The starting design is an 83-residue helical minibinder set against a Bacillales protein with an ArsR-type helix-turn-helix domain.

Target: MEQDTTSQITHDFKRNQDVLVAIGNETRQSILISLAQGAHNLGMRVGEIERHTHLSRPAISHHLSVLKNAGIVSVHKEGTKNYYRLNARNSMLNLRSLIDQVLLLCE

Starting binder: MSRIERFIELLILLMKLLDDPEVSDEEFDKVAVRFAIAFTEMKKAKEEIRKESGSEEEFRRRFREALREAFEEVQEEREKRSS

Predicted complex (target, then binder):
Amino acid sequence: MEQDTTSQITHDFKRNQDVLVAIGNETRQSILISLAQGAHNLGMRVGEIERHTHLSRPAISHHLSVLKNAGIVSVHKEGTKNYYRLNARNSMLNLRSLIDQVLLLCE
Amino acid sequence: MSRIERFIELLILLMKLLDDPEVSDEEFDKVAVRFAIAFTEMKKAKEEIRKESGSEEEFRRRFREALREAFEEVQEEREKRSS
Repeated sequence: MEQDTTSQITHDFKRNQDVLVAIGNETRQSILISLAQGAHNLGMRVGEIERHTHLSRPAISHHLSVLKNAGIVSVHKEGTKNYYRLNARNSMLNLRSLIDQVLLLCE
Repeated sequence: MSRIERFIELLILLMKLLDDPEVSDEEFDKVAVRFAIAFTEMKKAKEEIRKESGSEEEFRRRFREALREAFEEVQEEREKRSS
């Protein structure tokens, strides 16, 4: 019981840490805002993100990789085109544990 | 409303949205972006507290207290709306 609870807390903290690192960057937030403002279900291509953020394509590709690895962004392929969209719900499922962890640190 | 309070408020909101089957992924994601912005602002507030602190121990005590006060304030406001 205590061992299982400790393992769950460690896993939840690590997952929340990866998400928080990914979203806690102002440059990546400009990409997130662009994706949230996109109207289409498919998402946005890198060229569209470039026009909205004024970041270089290599920088956008790097930041999208970080967001994708954290589970915040997904890619949908349509032929040769890659569409990037927000998909944060599953990666944020353990946020309840984040409140508990913060409260434990306040002891 | 402080930056730490806003972060706590949005964290609680996201948890409520996770439990609500009527909330679309699109609606959730928009709130998640607001949370991301609030998190960055909370980090800036944390660093201001660190700069004002004379030791790591003082910083941790002050930041924990700020977090506790923010939780209490957000929960108090929620209880007022429920009554």

The binder's first helix lays Leu11, Leu14, Met15 and Leu18 along the target helix spanning Met92 to Ile99, while its Asp19 pairs with target Arg96. Its second helix runs from target Arg89 and Leu86 to the patch around Ile23 and Gln29, and its third covers target Val102, Leu103 and Cys106. Every structure here is a prediction, and every effect on binding is computed from how the modelled interface scores, not measured. Each candidate makes swaps in the incumbent, the best binder so far, and is compared with it.

What happens with Thr40Asp and Arg68Glu? Predicted affinity is much lower, and no reliable pose emerges. Thr40 had packed on target Glu26 and hydrogen-bonded to Gln29, whereas Arg68 had no lasting contact. An aspartate beside Glu26 may be repelled, though the paired swaps leave the cause uncertain.

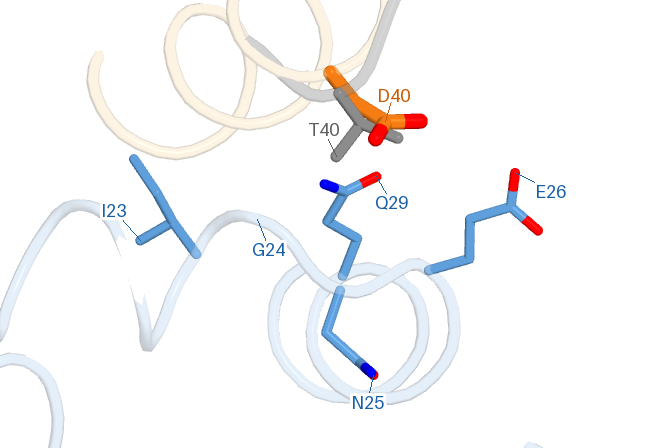
Thr40Asp near target Glu26 and Gln29, with the old side chain gray, the new one orange and target residues blue. Only one of the repeated predictions is pictured each time, with dashes for its possible hydrogen bonds; the text goes by what most predictions agree on, which may be fewer bonds.

How do Ser24Lys and Ile37Thr fare? Predicted affinity is about unchanged, so the incumbent stays. Lysine, like serine, only grazes target Arg89. Thr37 gives up isoleucine's packing on target Gln29 and Ile33, but binder Val33 gains contact with target Ala36, perhaps compensating.

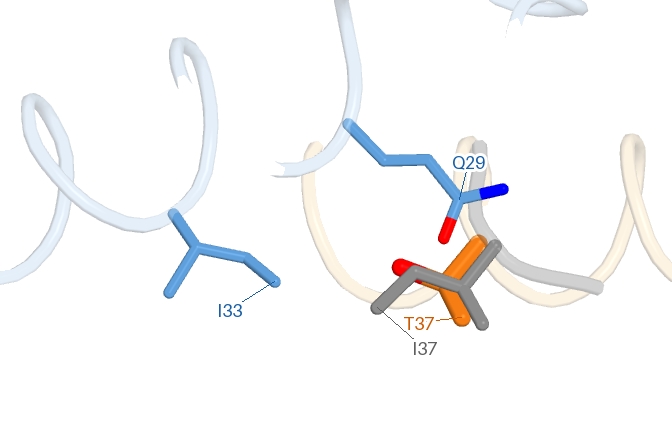
Ile37Thr beside target Gln29 and Ile33.

What about Ile37Tyr with Arg64Lys? The pair is computed to be neutral and is not kept. Tyr37 trades packing for a backbone hydrogen bond to target Gln29, while binder Thr40 loses its bond to that residue. Lys64 retains a positive charge but brushes target Leu105 instead of packing on Cys106.

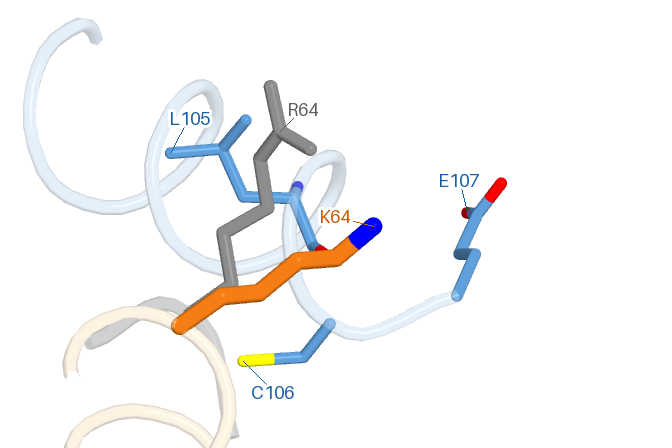
Arg64Lys near target Leu105, Cys106 and Glu107.

Where do Asp29Asn and Phe35Met lead? Predicted affinity is higher, and this candidate becomes the incumbent. Asp29 hydrogen-bonded to the backbone of target Ala88; Asn29 reaches the backbones of Leu86 and Asn87 too. An amide can donate hydrogen bonds as well as accept them, which may suit this exposed backbone. Met35 packs on target Ile23 as phenylalanine did. The pose also shifts, bringing binder Leu14 onto target Met92 and Ile99, so neither swap earns sole credit.

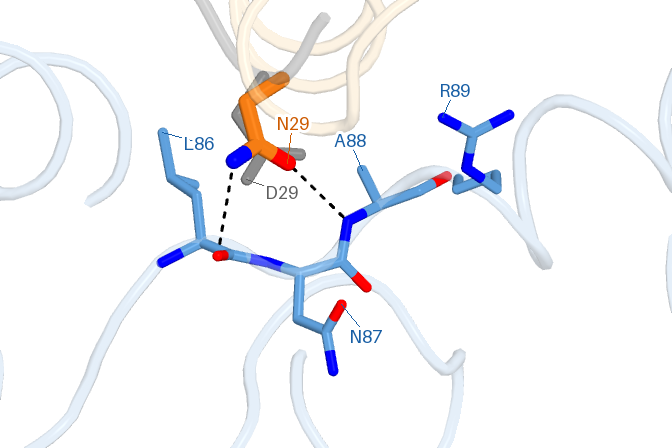
Asp29Asn alongside target Leu86, Asn87, Ala88 and Arg89.

What follows from Val31Gln and Lys43Arg? The combination is computed to be strongly unfavorable, with no dependable pose. Val31 only skimmed target Met92, and Lys43 hydrogen-bonded to the backbone of target Gly24. The bulkier tip of arginine may fit there poorly, but the old contacts hardly explain so large a loss.

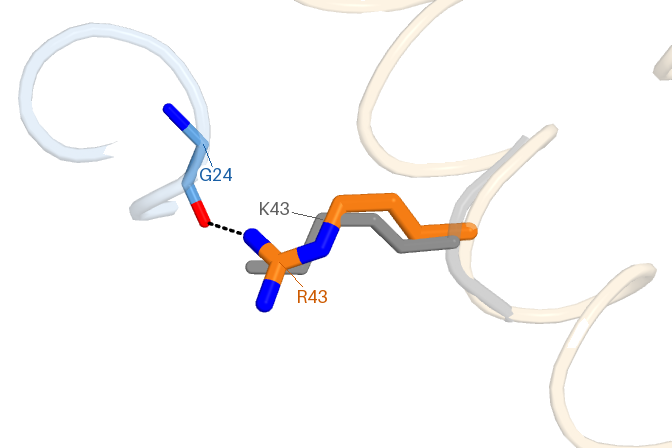
Lys43Arg beside target Gly24.

How does the binder respond to Leu11Ile and Ala36Asp? Predicted affinity falls sharply, and the binder cannot be placed with confidence. Leu11 had packed on target Ile99 and Val102. Binder Ala36 sat against target Ile23, where aspartate would press a charge onto a nonpolar surface. That seems the likelier problem, though isoleucine's different branching could contribute.

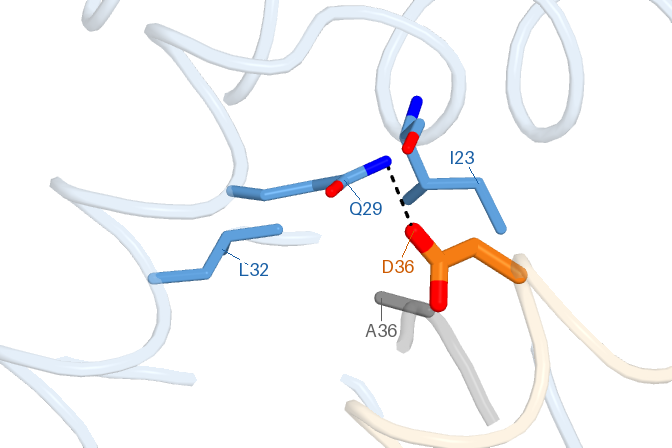
Ala36Asp among target Ile23, Gln29 and Leu32.

What do Ile37Val and Arg64Thr do? They give a much lower predicted affinity. Both shorter side chains retreat to glancing contact, Val37 with target Gln29 and Thr64 with target Leu105, and binder Arg68 leaves target Cys106. Since threonine was tolerated at 37 earlier, suspicion leans toward position 64.

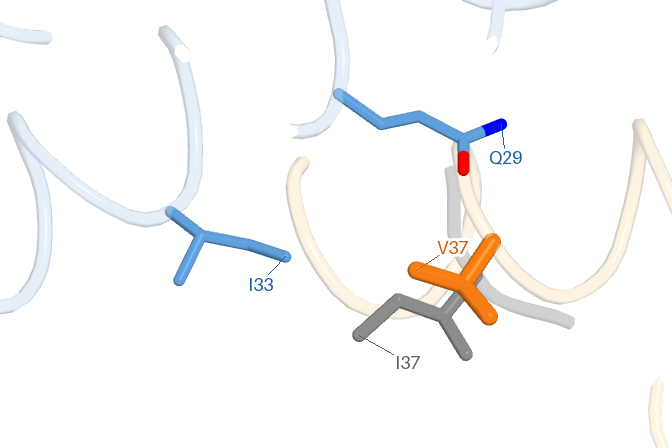
Ile37Val beside target Gln29 and Ile33.

And Val23Asp together with Phe39Asn? This pair is computed to be highly unfavorable, and the pose becomes uncertain. Val23 bonded to target Arg89 through its backbone, which aspartate could also do. Phe39 covered target Leu20, Ile23 and Gly24, a largely nonpolar patch that small, polar asparagine probably cannot fill.

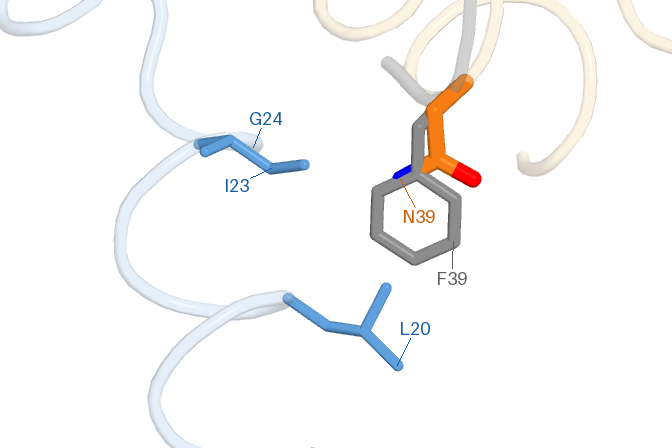
Phe39Asn facing target Leu20, Ile23 and Gly24.

What is the effect of Arg64Gln and Phe71Leu? Predicted affinity is far lower. Gln64 loses arginine's packing on target Leu105, while Leu71 still meets target Leu103 and Cys106, though with a smaller side chain. Lysine was tolerated at 64, whereas threonine and glutamine accompany large losses. Positive charge may matter there, but no candidate isolates it.

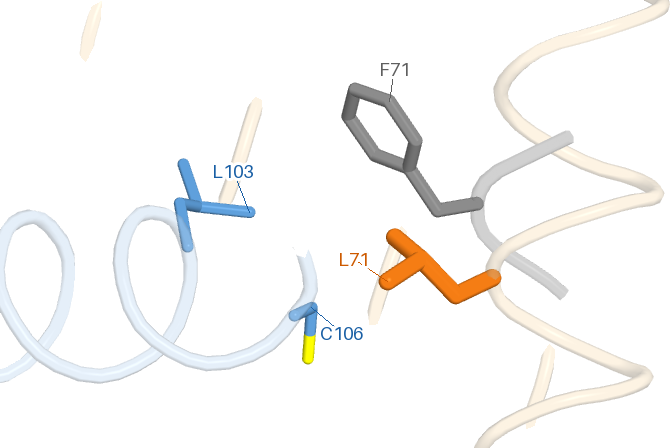
Phe71Leu against target Leu103 and Cys106.

How do Phe28Tyr and Asn29Ile turn out? They are computed to be very unfavorable. Ile29 still packs on target Leu86, but its side chain cannot reproduce asparagine's hydrogen bonds to the target backbone. Tyr28 keeps target Met92 and exchanges Arg89 for Ala88. The pose shifts and binder Leu14 loses target Met92 and Ile99, plausibly because a polar anchor is gone.

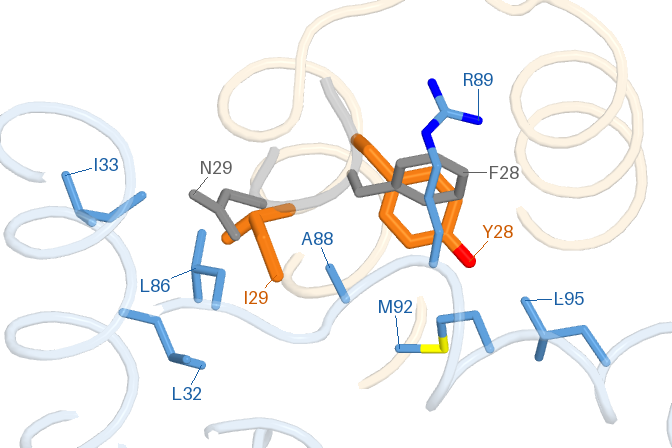
Asn29Ile and Phe28Tyr near target Leu86, Ala88, Arg89 and Met92, with the old binder laid onto the new pose.

What comes of Phe28Met and Lys43Pro? Predicted affinity is lower. Met28 preserves the packing on target Arg89 and Met92, but Pro43 forfeits the hydrogen bond to target Gly24, and binder Phe39 loses that glycine too. Proline tends to distort helices, making it the more plausible cause.

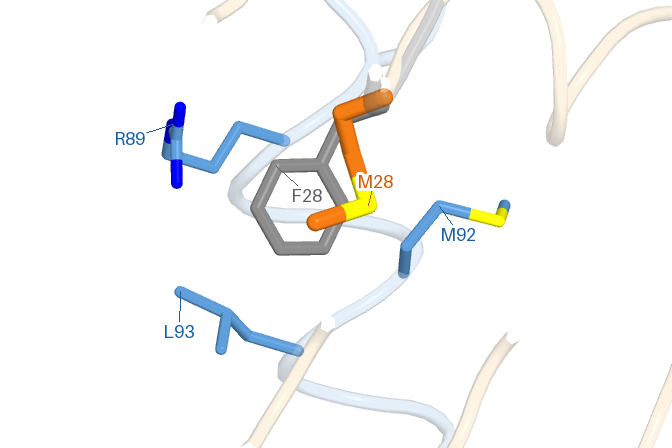
Phe28Met beside target Arg89, Met92 and Leu93.

What if the swaps are Leu11Glu and Ile37Met? Predicted affinity drops steeply. In a shifted pose, Glu11 rests on target Leu98 instead of Ile99 and Val102, and Met37 makes only faint contact with target Gln29 and Ile33. A carboxylate is probably a poor match for the hydrophobic surface that Leu11 covered.

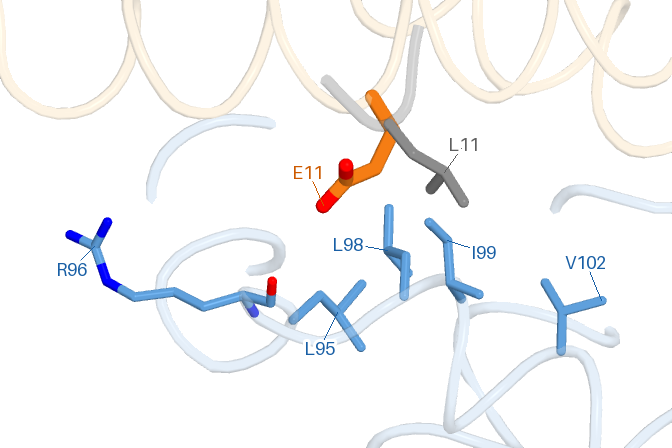
Leu11Glu near target Leu95, Leu98, Ile99 and Val102.

How does Leu11Glu behave alongside Val33Ala? The result is computed to be strongly unfavorable, with no trustworthy pose. Besides putting charge where leucine met target Ile99 and Val102, this candidate trims the valine that packed on target Leu32. A large loss with different partners strengthens the case against Glu11 without clearing Ala33.

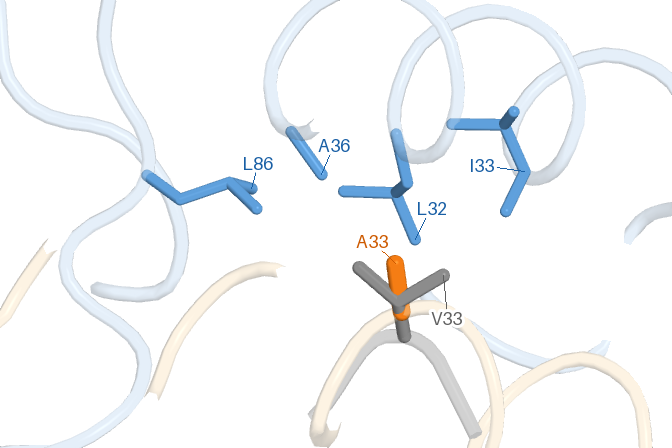
Val33Ala near target Leu32, Ile33, Ala36 and Leu86.

What do Asn29Phe and Thr40Gly bring? Predicted affinity is much lower, and no convincing placement is found. Phenylalanine cannot make asparagine's bonds to the target backbone from Leu86 to Ala88. Glycine removes the hydroxyl that bonded to target Gln29 and may loosen the helix. Either change could be responsible.

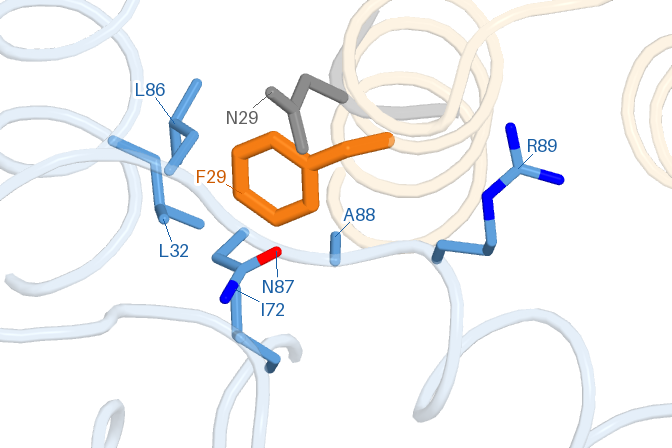
Asn29Phe near target Leu86, Asn87 and Ala88, with the variant laid onto the earlier design's pose.

Where do Leu18Ala and Ile37Leu leave the design? Its predicted affinity is lower. Leu18 packed on target Leu93 and Arg96, whereas alanine merely brushes Arg89 and Leu95. Binder Leu14 also loses target Met92 and Ile99. Leu37 packs on target Gln29 and Ile33, so the lost bulk at 18 looks the likelier explanation.

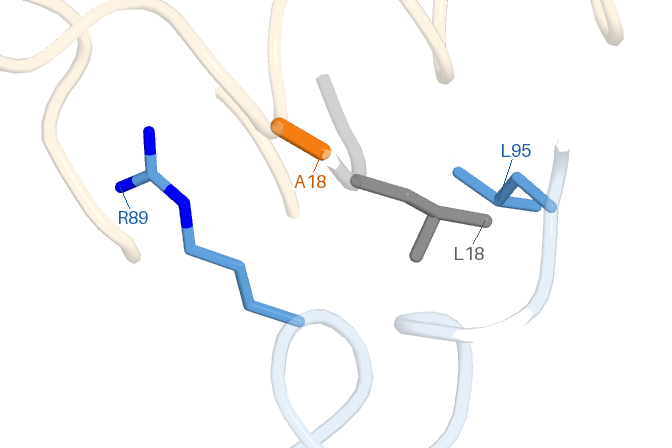
Leu18Ala near target Arg89 and Leu95, with the old binder laid onto the new pose.

What happens under Met15Lys and Phe28Ile? The pair is computed to be favorable, and both swaps enter the incumbent. Met15 had packed on target Ile99 and Leu103; Lys15 instead forms a salt bridge with Asp100, while binder Leu11 and Ile12 take up Leu103. Ile28 keeps the packing on target Arg89 and Met92. Adding a charge pair while neighbors cover the hydrophobic surface may explain the gain, though Ile28 could share in it.

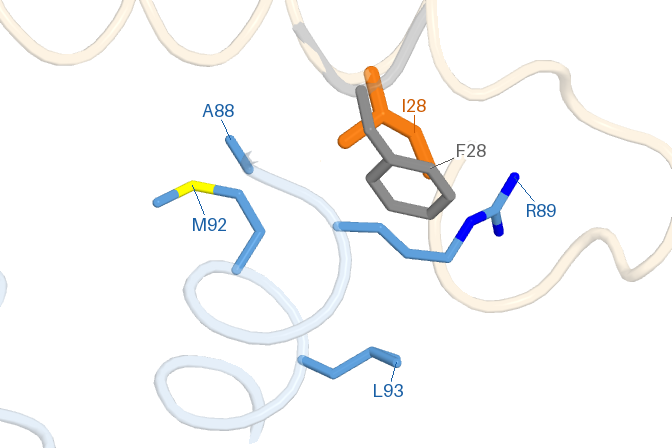
Phe28Ile among target Ala88, Arg89, Met92 and Leu93.

How do Ser24Asp and Leu67Tyr compare? Predicted affinity is lower. Asp24 gains a backbone hydrogen bond to target Arg89, and Tyr67 packs on target Val102 and Cys106, where leucine only grazed the cysteine. Binder Leu11 loses target Leu103, but the contacts offer no clear explanation overall.

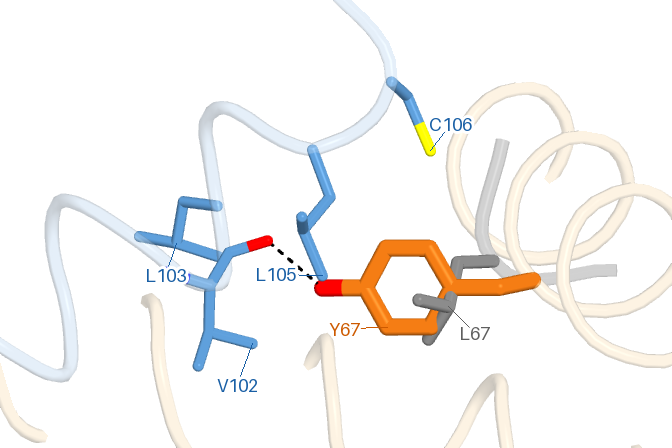
Leu67Tyr near target Val102, Leu103, Leu105 and Cys106.

What results from Phe39Tyr and Leu67Val? These swaps are computed to be unfavorable, so the incumbent stands. Tyr39 keeps target Leu20, Ile23 and Gly24 but adds a hydroxyl near a mostly nonpolar patch. Val67 has no persistent target contact, and binder Leu11 again loses target Leu103. Both replacements of Leu67 coincide with that loss, hinting that it helps position the first helix.

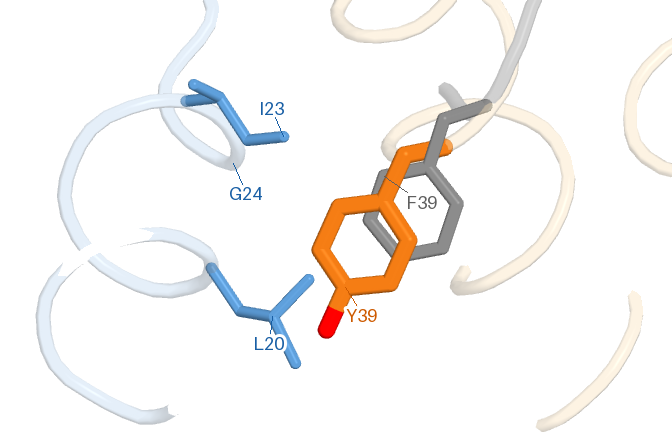
Phe39Tyr against target Leu20, Ile23 and Gly24.

The best design carries Met15Lys, Phe28Ile, Asp29Asn and Phe35Met. Its interface is confidently modelled, and its predicted affinity is far higher than the starting design's.

Final binder: MSRIERFIELLILLKKLLDDPEVSDEEINKVAVRMAIAFTEMKKAKEEIRKESGSEEEFRRRFREALREAFEEVQEEREKRSS

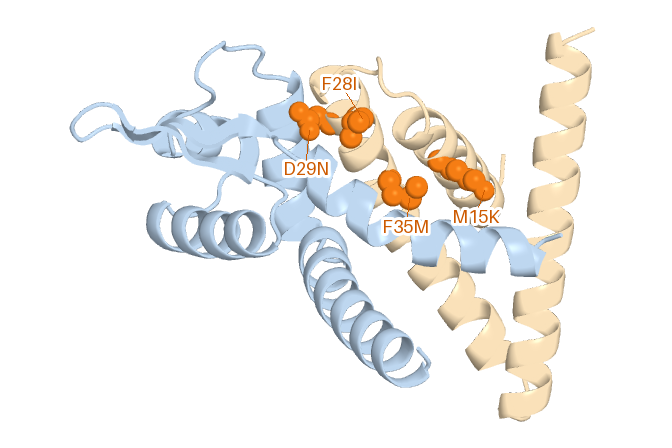
The final complex, with the target pale blue, the binder pale orange and side chains that differ from the start as orange spheres.

Because every candidate pairs its swaps, the preferences at single positions are inferences. The predictions favor leucines at binder positions 11, 14 and 18 along the target's hydrophobic face from Met92 to Leu103, with Phe71 covering target Leu103 and Cys106. Around these sit salt bridges from binder Lys15, Asp19, Asp25 and Lys44 to target Asp100, Arg96, Arg89 and Glu26, respectively.

On the binder's second helix, they favor a nonpolar side chain such as isoleucine at 28, asparagine at 29 for the target backbone near Leu86, valine at 33, small alanine at 36 and phenylalanine at 39. Thr40 and Lys43 supply hydrogen bonds to target Gln29 and Gly24. Position 37 appears more forgiving, while Arg64 and Leu67 on the third helix seem worth keeping. The predictions weigh against acidic residues at 11, 36 or 40, nonpolar replacements at 29, smaller side chains at 18 or 39, and proline or glycine within the contacting part of the second helix.